# Reading a minibinder interface on Cryptosporidium Mcm6

The binder covers a helical face and the neighbouring loops of the Mcm6 C-terminal winged-helix domain-containing protein from Cryptosporidium, a surface that mixes aromatic and aliphatic side chains with charged ones. All structures and binding effects here are computational predictions, with no experimental measurement behind them.

Target sequence: MRTTNINNNTEKRISWNKYIHFSINISYRLKQLESQWNQPQSDISLIEWYIGRFILTQEIDNKQKESLINDYLDILSKVITDGIIHIVDSYNDPIDNKEIRLLKSDRLFFPQVWDCCDKSI

Starting binder, 90 residues: QSKKEKKAEKFFEELAEAFKKDSLDELIEKDMDIAFIIVTMLEFELGLPLPYDPDDKEAQKKAIKRVKKAAKKKGISPEDAFEAFLKLLQ

Co-folded model of the target and the binder:
Amino acid sequence: MRTTNINNNTEKRISWNKYIHFSINISYRLKQLESQWNQPQSDISLIEWYIGRFILTQEIDNKQKESLINDYLDILSKVITDGIIHIVDSYNDPIDNKEIRLLKSDRLFFPQVWDCCDKSI
Amino acid sequence: QSKKEKKAEKFFEELAEAFKKDSLDELIEKDMDIAFIIVTMLEFELGLPLPYDPDDKEAQKKAIKRVKKAAKKKGISPEDAFEAFLKLLQ
């Protein structure tokens, strides 16, 4: 049985530059963590790392933070659809029943499949 | 030797060739997509934690200066740092 869950939620509202910046940094971060202990990473932990490292350097309100997280969840779905990283498992958080996806890097980085935001804008 | 692997190798060869032909400053002016990809890879490889708006062209020019400075502090050229990053992805 084949699963294609990652194709259903992709939106093309994110700029090419944001997509590139996120996909490169997430891919490299996953490769670093995999070399350290060879374990997949949750989508939430990766997004929190990225946002904390590159975005949340100033005080912002909760609405702005939630909007930012949602924007990068959309980018993450696109990155998965493009095959830059992939889902190896998923589960529901037992506390809030939210789906958490476990991610691993792909060995290959395919920026030329990034036929996206610039053409849509 | 999958088609996916061949495309990735070609892409990295194109990045390396572009960086050999032009400085980062020249790439920013001529081919923003290539320059931004290279700068982003170098920033990660050199451990530069500074946030900036990826859509801001002036911030990208400042990022190039930081990349060059960071590579110099490590005693390596930006080209050597870029080659190291490419090995990690391959």
């Amino acid at each position: 049985m084949r699963t294609t869950n990652i194709n259903n939620n992709t939106e093309k509202r994110i700029s090419w530059n944001k997509y590139i910046h996120f996909s490169i940094n997430i891919s490299y971060r996953l490769k670093q963590l995999e070399s350290q202990w060879n374990q997949p990473q949750s989508d939430i932990s990766l997004i929190e790392w990225y946002i904390g490292r590159f975005i949340l350097t100033q005080e912002i309100d909760n609405k702005q933070k939630e909007s930012l997280i949602n924007d990068y969840l959309d980018i993450l779905s696109k990155v998965i659809t493009d095959g830059i990283i992939h889902i190896v498992d998923s589960y529901n958080d037992p506390i809030d029943n939210k789906e958490i996806r476990l991610l691993k890097s792909d060995r290959l980085f395919f920026p030329q499949v990034w036929d996206c935001c610039d053409k849509s804008i | 030797q999958s088609k996916k692997e061949k495309k990735a190798e070609k892409f990295f060869e194109e990045l390396a060739e572009a960086f050999k032909k032009d400085s980062l400053d020249e790439l920013i002016e001529k081919d923003m997509d290539i320059a931004f990809i290279i700068v982003t890879m170098l920033e990660f490889e050199l451990g530069l934690p500074l946030p900036y708006d990826p859509d801001d062209k002036e911030a990208q020019k400042k990022a190039i200066k930081r990349v060059k400075k960071a590579a110099k502090k490590k005693g390596i050229s930006p080209e050597d740092a870029f080659e190291a990053f490419l090995k990690l992805l391959q």

At the outset, binder helix 3 lays F36, I37, T40, M41 and F44 along the target helix bearing I20, H21, I24 and Y28. Binder helix 5 also touches Y28, while helix 1 meets the target loop at D106, L108 and F109. Each round makes substitutions in the parent sequence, the best design so far, and is judged against it.

## Round 1

Does F36I + L89I weaken the interaction between binder and target?

Yes, the predicted interaction is far weaker, and the parent sequence stays. Binder F36 packs against target N17, I20 and H21, whereas L89 only grazes the target. Isoleucine may be a poor stand-in for the flat ring, but the variant cannot be placed reliably enough to tell.

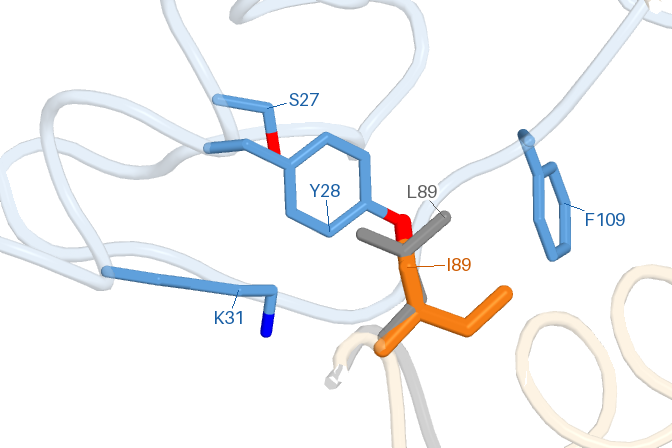
L89I beside target S27, Y28, K31 and F109, with the old side chain gray, the new one orange and target residues blue. The close-ups each come from a single predicted structure, whose polar contacts are dashed; a bond that most other predictions lack is treated as absent in the text.

## Round 2

How does predicted affinity change with F36H + F44L?

It falls sharply, so neither is kept. In the parent sequence, F44 on helix 3 spans target N25, Y28, R29 and Q32. Leucine shortens that reach, and histidine puts a more polar ring near target I20. Either could matter, as no dependable complex emerges.

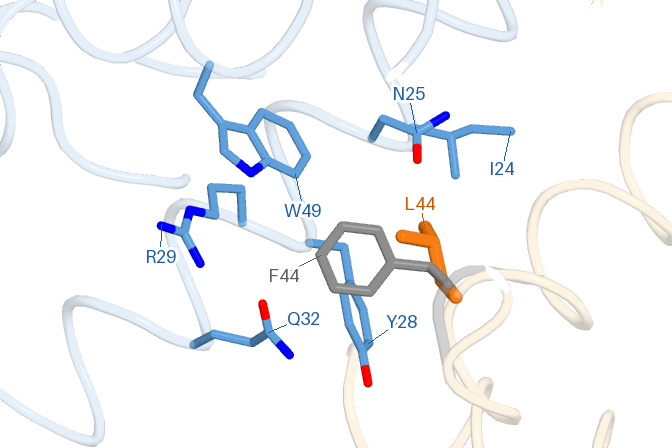
F44L near target N25, Y28, R29 and Q32.

## Round 3

E5K + F36Y: good idea or bad idea for binding?

A bad idea in the model: binding drops steeply and the pair is discarded. E5K reverses a charge on helix 1 where it touches target L108, and F36Y adds a hydroxyl to the ring. The variant's placement is uncertain, so contacts offer no explanation.

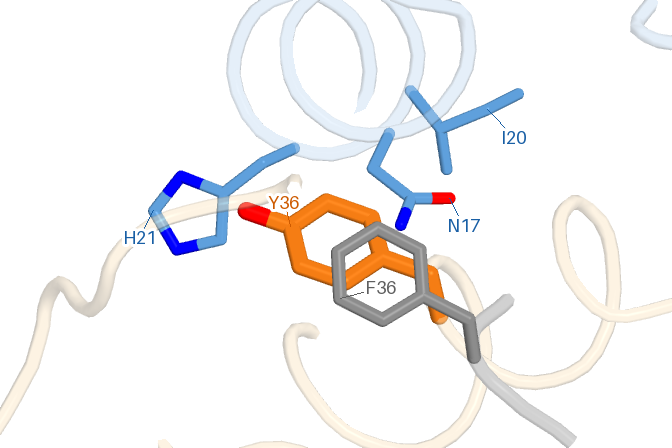
F36Y, laid onto the parent's pose, with target N17, I20 and H21.

## Round 4

Is F36Y + I37T an upgrade?

No, it is a large predicted downgrade, and the parent sequence stands. Binder I37 rests on target I20, a hydrophobic pairing that the smaller, polar threonine would probably serve less well. This variant also lacks a trustworthy pose, and the tyrosine's share is unknown.

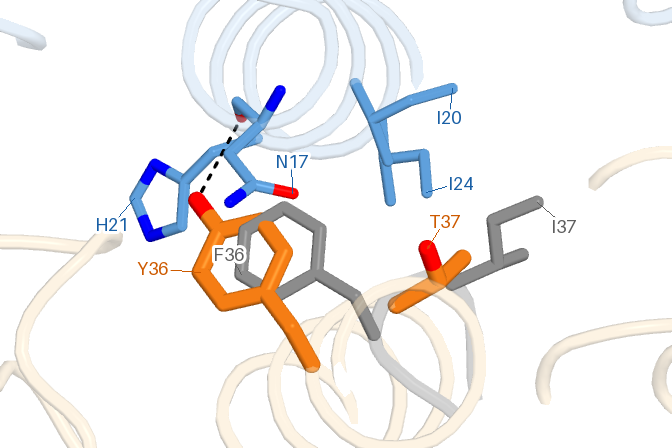
F36Y + I37T facing target N17, I20, H21 and I24.

## Round 5

Does F36Y + F44V weaken the interaction?

No, the predicted interaction tightens greatly, and this becomes the parent sequence. Binder Y36 keeps target N17 and I20, trades H21 for W16, and hydrogen-bonds to the backbone of N17. V44 holds N25 and Y28 but lets go of R29 and Q32. Elsewhere, binder K4 reaches target R107, and F85 reaches I24 and L108.

The compact valine may let the helices settle more closely. Since Y36 fared badly with other partners, its value seems to depend on context, and neither substitution can be credited alone.

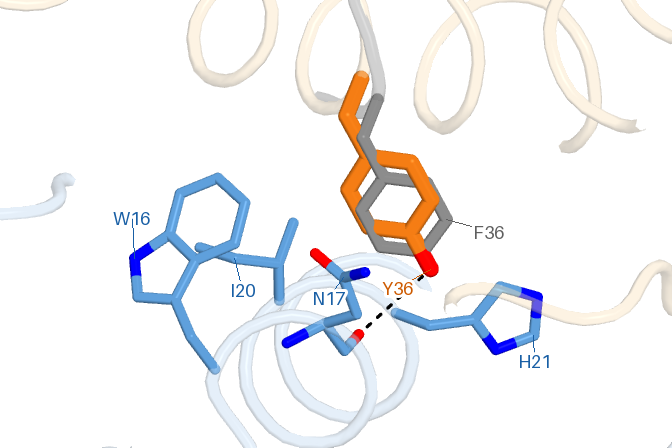
F36Y among target W16, N17, I20 and H21.

## Round 6

What does D33K + P54F do to predicted affinity?

It lowers it, so the parent sequence is retained. On helix 3, D33 forms a salt bridge with target K119. K33 pairs with D118 instead and touches W114, while F54 in the binder's loop adds packing on W16. However, the binder shifts, and its K4 loses the salt bridge to target D106. The local gains appear to come at the expense of helix 1.

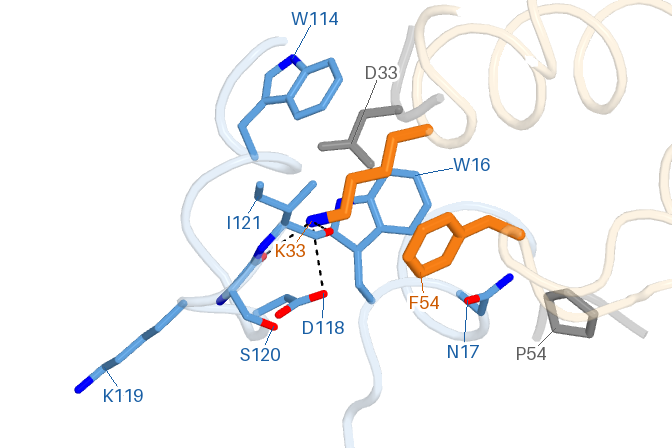
D33K + P54F near target W16, N17, W114, D118 and K119.

## Round 7

Is V44I + F85H a good idea for binding?

No, predicted binding drops a long way, and both are set aside. I44 adds contact with target I24. On helix 5, though, F85 touches target I24, Y28 and L108, and H85 retains only Y28. The pose moves and helix 1 loses contacts with D106 and R107. A polar ring plausibly suits this hydrophobic spot poorly, though the larger residue at 44 may contribute.

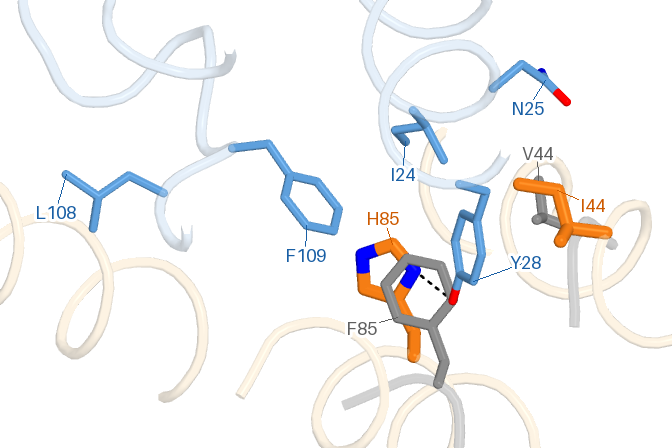
V44I + F85H with target I24, N25, Y28 and L108.

## Round 8

Would D33K + E45F be an upgrade?

No, the model makes it a major downgrade, and nothing is carried forward. K33 still touches target W16 but has no salt bridge. On helix 3, E45 hydrogen-bonds to target Y28, whereas F45 finds no lasting contact. Binder F11 and F85 also lose target L108. A new salt bridge from binder D55 to target K18 apparently cannot compensate.

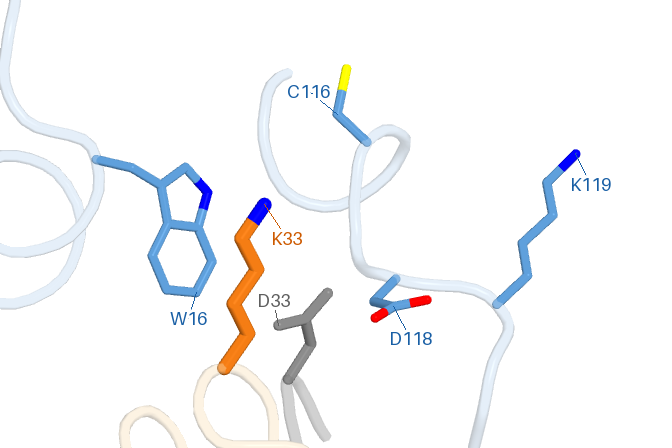
D33K near target W16, D118 and K119.

## Round 9

Does I37R + P54K weaken the interaction?

Yes, the predicted weakening is severe, and the parent sequence stays. Binder I37 packs on target W16 and I20, and P54 sits against N17. Arginine would bring charge into a hydrophobic patch, and lysine would loosen the loop. These are inferences, since no convincing binding mode is found.

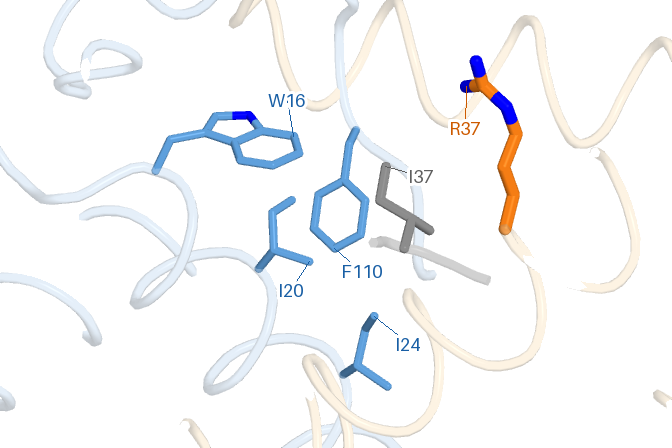
I37R, laid onto the parent's pose, with target W16, I20, I24 and F110.

## Round 10

How does predicted affinity respond to Y36H + P49E?

It falls steeply, and the pair is dropped. H36 preserves the hydrogen bond to the backbone of target N17 but exchanges W16 for H21. In the binder's loop, E49 packs on target R53, which proline only brushes. Binder I37 loses W16 too, and helix 1 sheds contacts with R107 and L108. That hydrogen bond alone seems insufficient to preserve the fit.

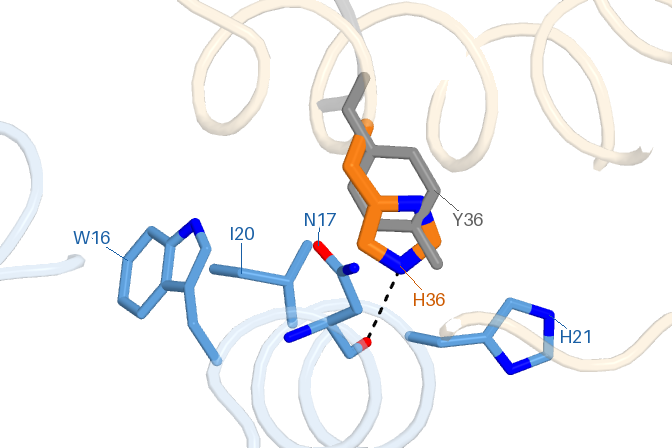
Y36H beside target W16, N17, I20 and H21.

## Round 11

K4N + I37Y: good or bad for binding?

Bad, with a large predicted drop that leaves the parent sequence in place. Binder K4 lies against target D106, R107 and F109, and neutral asparagine cannot reproduce its salt bridge to D106. Tyrosine also adds bulk beside target W16 and I20. The modelled complex is too uncertain to separate these effects.

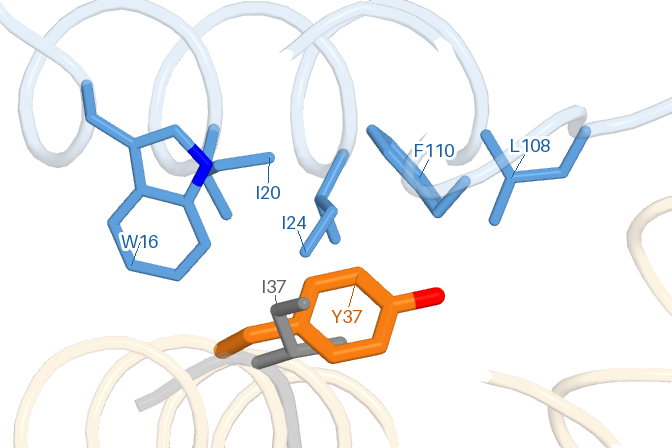
I37Y near target W16, I20, I24 and F110.

## Round 12

Is D33V + I37M an upgrade?

No, it is a steep predicted downgrade and is not adopted. Valine removes the charge that pairs with target K119. Methionine keeps position 37 hydrophobic but swaps a branched side chain for a longer, flexible one. Shape may matter here, although there is no reliable pose to confirm it.

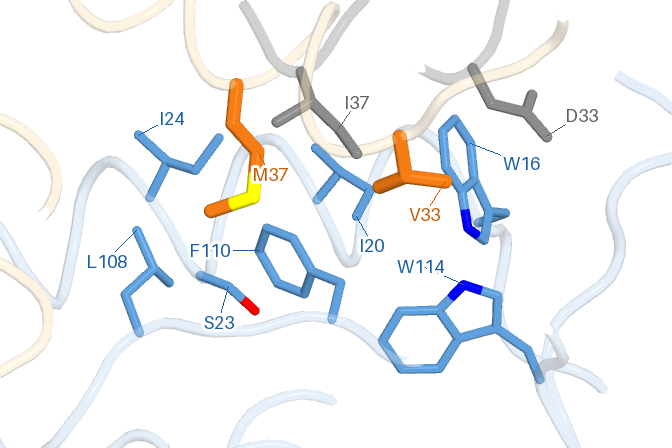
D33V + I37M, laid onto the parent's pose, with target W16, I20, F110 and W114.

## Round 13

Does D33K + E83K weaken the interaction?

Yes, it is predicted to weaken it greatly, so the parent sequence holds. E83 on helix 5 has no persistent target contact, while D33 pairs with target K119. The variant fails to dock convincingly. Every replacement of D33 so far accompanies a loss, which suggests that the acid is useful, though it never changes alone.

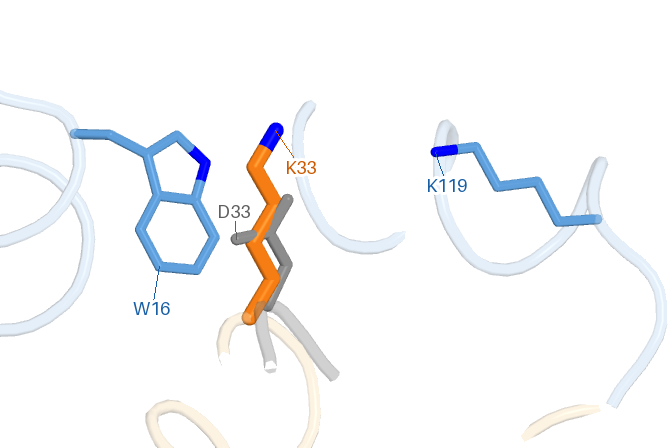
D33K with target W16 and K119.

## Round 14

What happens to predicted affinity with A8L + L89W?

It plunges, and both are rejected. On helix 1, little A8 sits against target R107 and F109. On helix 5, L89 now fits among target S27, Y28, K31 and L108. Both replacements are larger, so crowding is a plausible cause, but the variant has no well-defined placement.

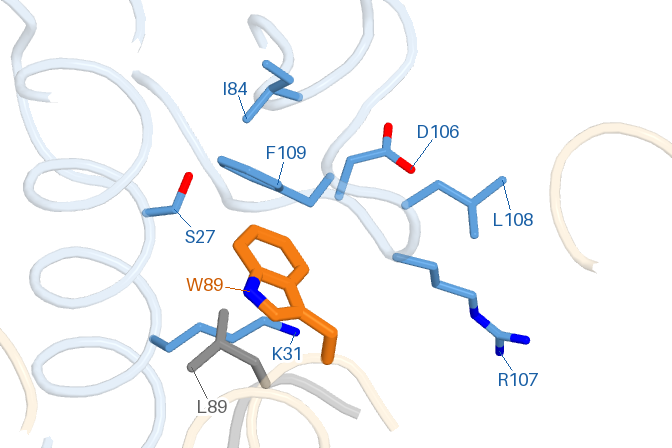
L89W near target S27, K31, R107 and L108.

## Round 15

Is T40D + P51S a good idea for binding?

No, modelled binding drops heavily, and the parent sequence is unchanged. Binder T40 packs on target H21 and I24 in the middle of the interface, where burying an aspartate would probably be costly. Serine replaces the proline ring that rests on target F54. No credible pose shows which matters more.

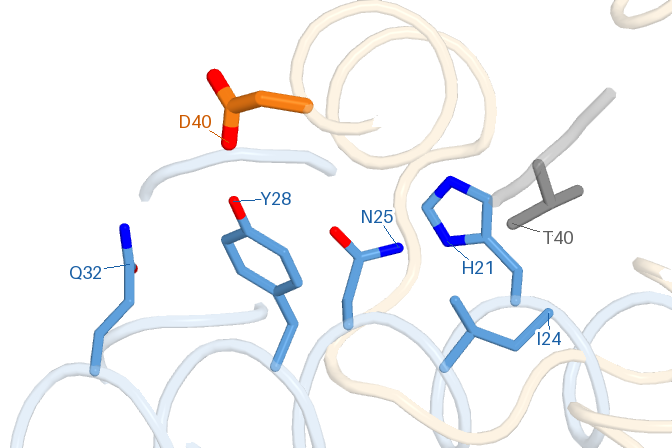
T40D, laid onto the parent's pose, with target H21, I24, N25 and Y28.

## Round 16

Is D55N + L88M an upgrade?

Yes, it is a predicted upgrade and becomes the parent sequence. In the binder's loop, D55 only skims target S15 and N17, whereas N55 hydrogen-bonds to the backbone of target K119. Unlike aspartate, its amide can donate a hydrogen bond. On helix 5, the longer M88 keeps target Y28 and K31 and extends to Q32. Either addition, or both, could account for the gain.

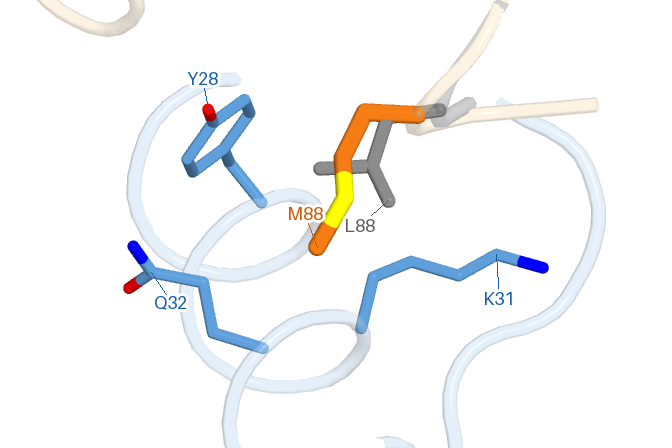
L88M against target Y28, K31 and Q32.

## Round 17

Does I37Y + L89Y weaken the interaction?

Yes, the predicted interaction is much weaker, and neither is kept. Y37 retains the isoleucine's contacts with target I20 and F110 and adds W16 and W114. Y89 hydrogen-bonds to target S27 and the backbone of Y28. Against this, position 89 stops packing on Y28 and binder K4 loses target R107. The contacts do not explain so large a fall.

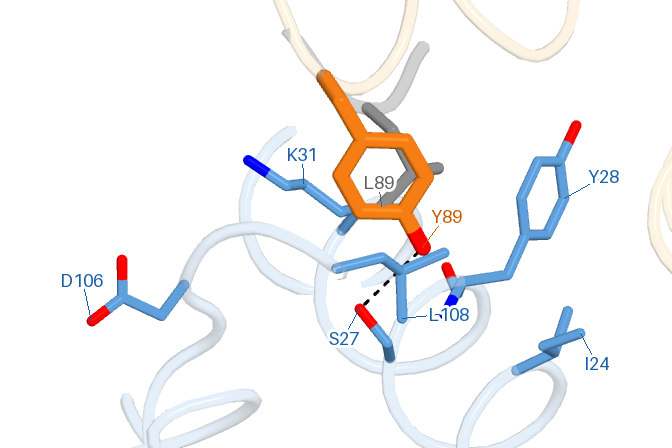
L89Y among target S27, Y28, K31 and L108.

## Round 18

How does T40N + V44M change predicted affinity?

It falls sharply, so the parent sequence remains. N40 loses threonine's packing on target I24 and only grazes H21 and N25. M44 keeps target Y28 but trades N25 for W49. The binder shifts, and its K4 parts from target D106, R107 and F109. A poorer fit along helix 3 seems to unseat helix 1.

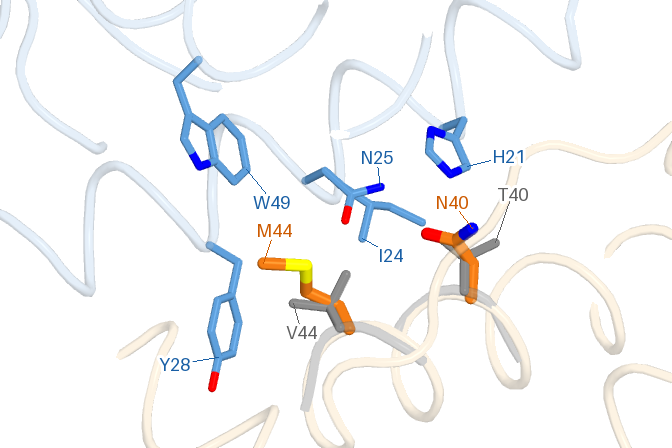
T40N + V44M with target H21, I24, N25, Y28 and W49.

## Round 19

K7A + P51K: good idea or bad idea for binding?

A bad idea by the prediction: binding drops and the pair is left out. Binder K7 packs on target F109, which alanine no longer steadily reaches. K51 keeps the proline's contact with target H21 but loses F54. Binder F12 picks up F109, yet K4 loses its salt bridge and packing, suggesting a looser hold on the target loop.

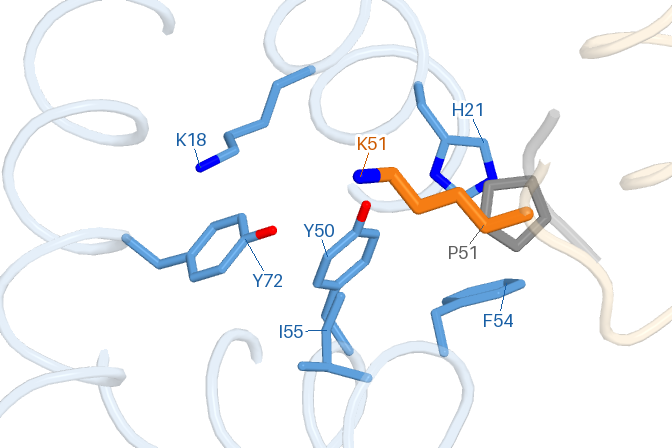
P51K near target K18, H21, Y50 and F54.

## The resulting design

The best design is that of round 16, carrying F36Y + F44V + D55N + L88M. Its modelled interface is confident, and it is predicted to bind far better than the starting binder.

Final sequence: QSKKEKKAEKFFEELAEAFKKDSLDELIEKDMDIAYIIVTMLEVELGLPLPYDPNDKEAQKKAIKRVKKAAKKKGISPEDAFEAFLKMLQ

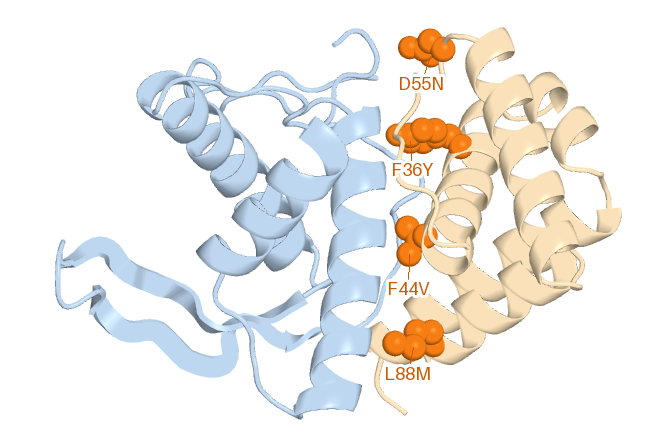
The final complex, with the target pale blue, the binder pale orange and side chains that differ from the start as orange spheres.

## What this target wants

Because substitutions always come in pairs, preferences at single positions are inferences.

Along binder helix 3, the predictions favor tyrosine at 36 against target W16, N17 and I20, together with compact valine at 44 against N25 and Y28. Between them, I37, T40 and M41 cover target I20 and I24. The acids D33 and E45 engage target K119 and Y28 at either end.

On helix 5, the predictions favor hydrophobic F85, M88 and L89 around target Y28. On helix 1, they favor K4 pairing with target D106, small A8, and K7 and F11 against F109. In the binder's loop, they favor prolines at 51 and 54 and a neutral amide at 55.

Predicted losses accompany charged or more polar side chains at 37, 40 and 85, added bulk at 8, 37, 44 and 89, and removal of the acid at 33. Above all, the predictions argue against gaining local contacts at the cost of helix 1's hold on the target loop from D106 to F109.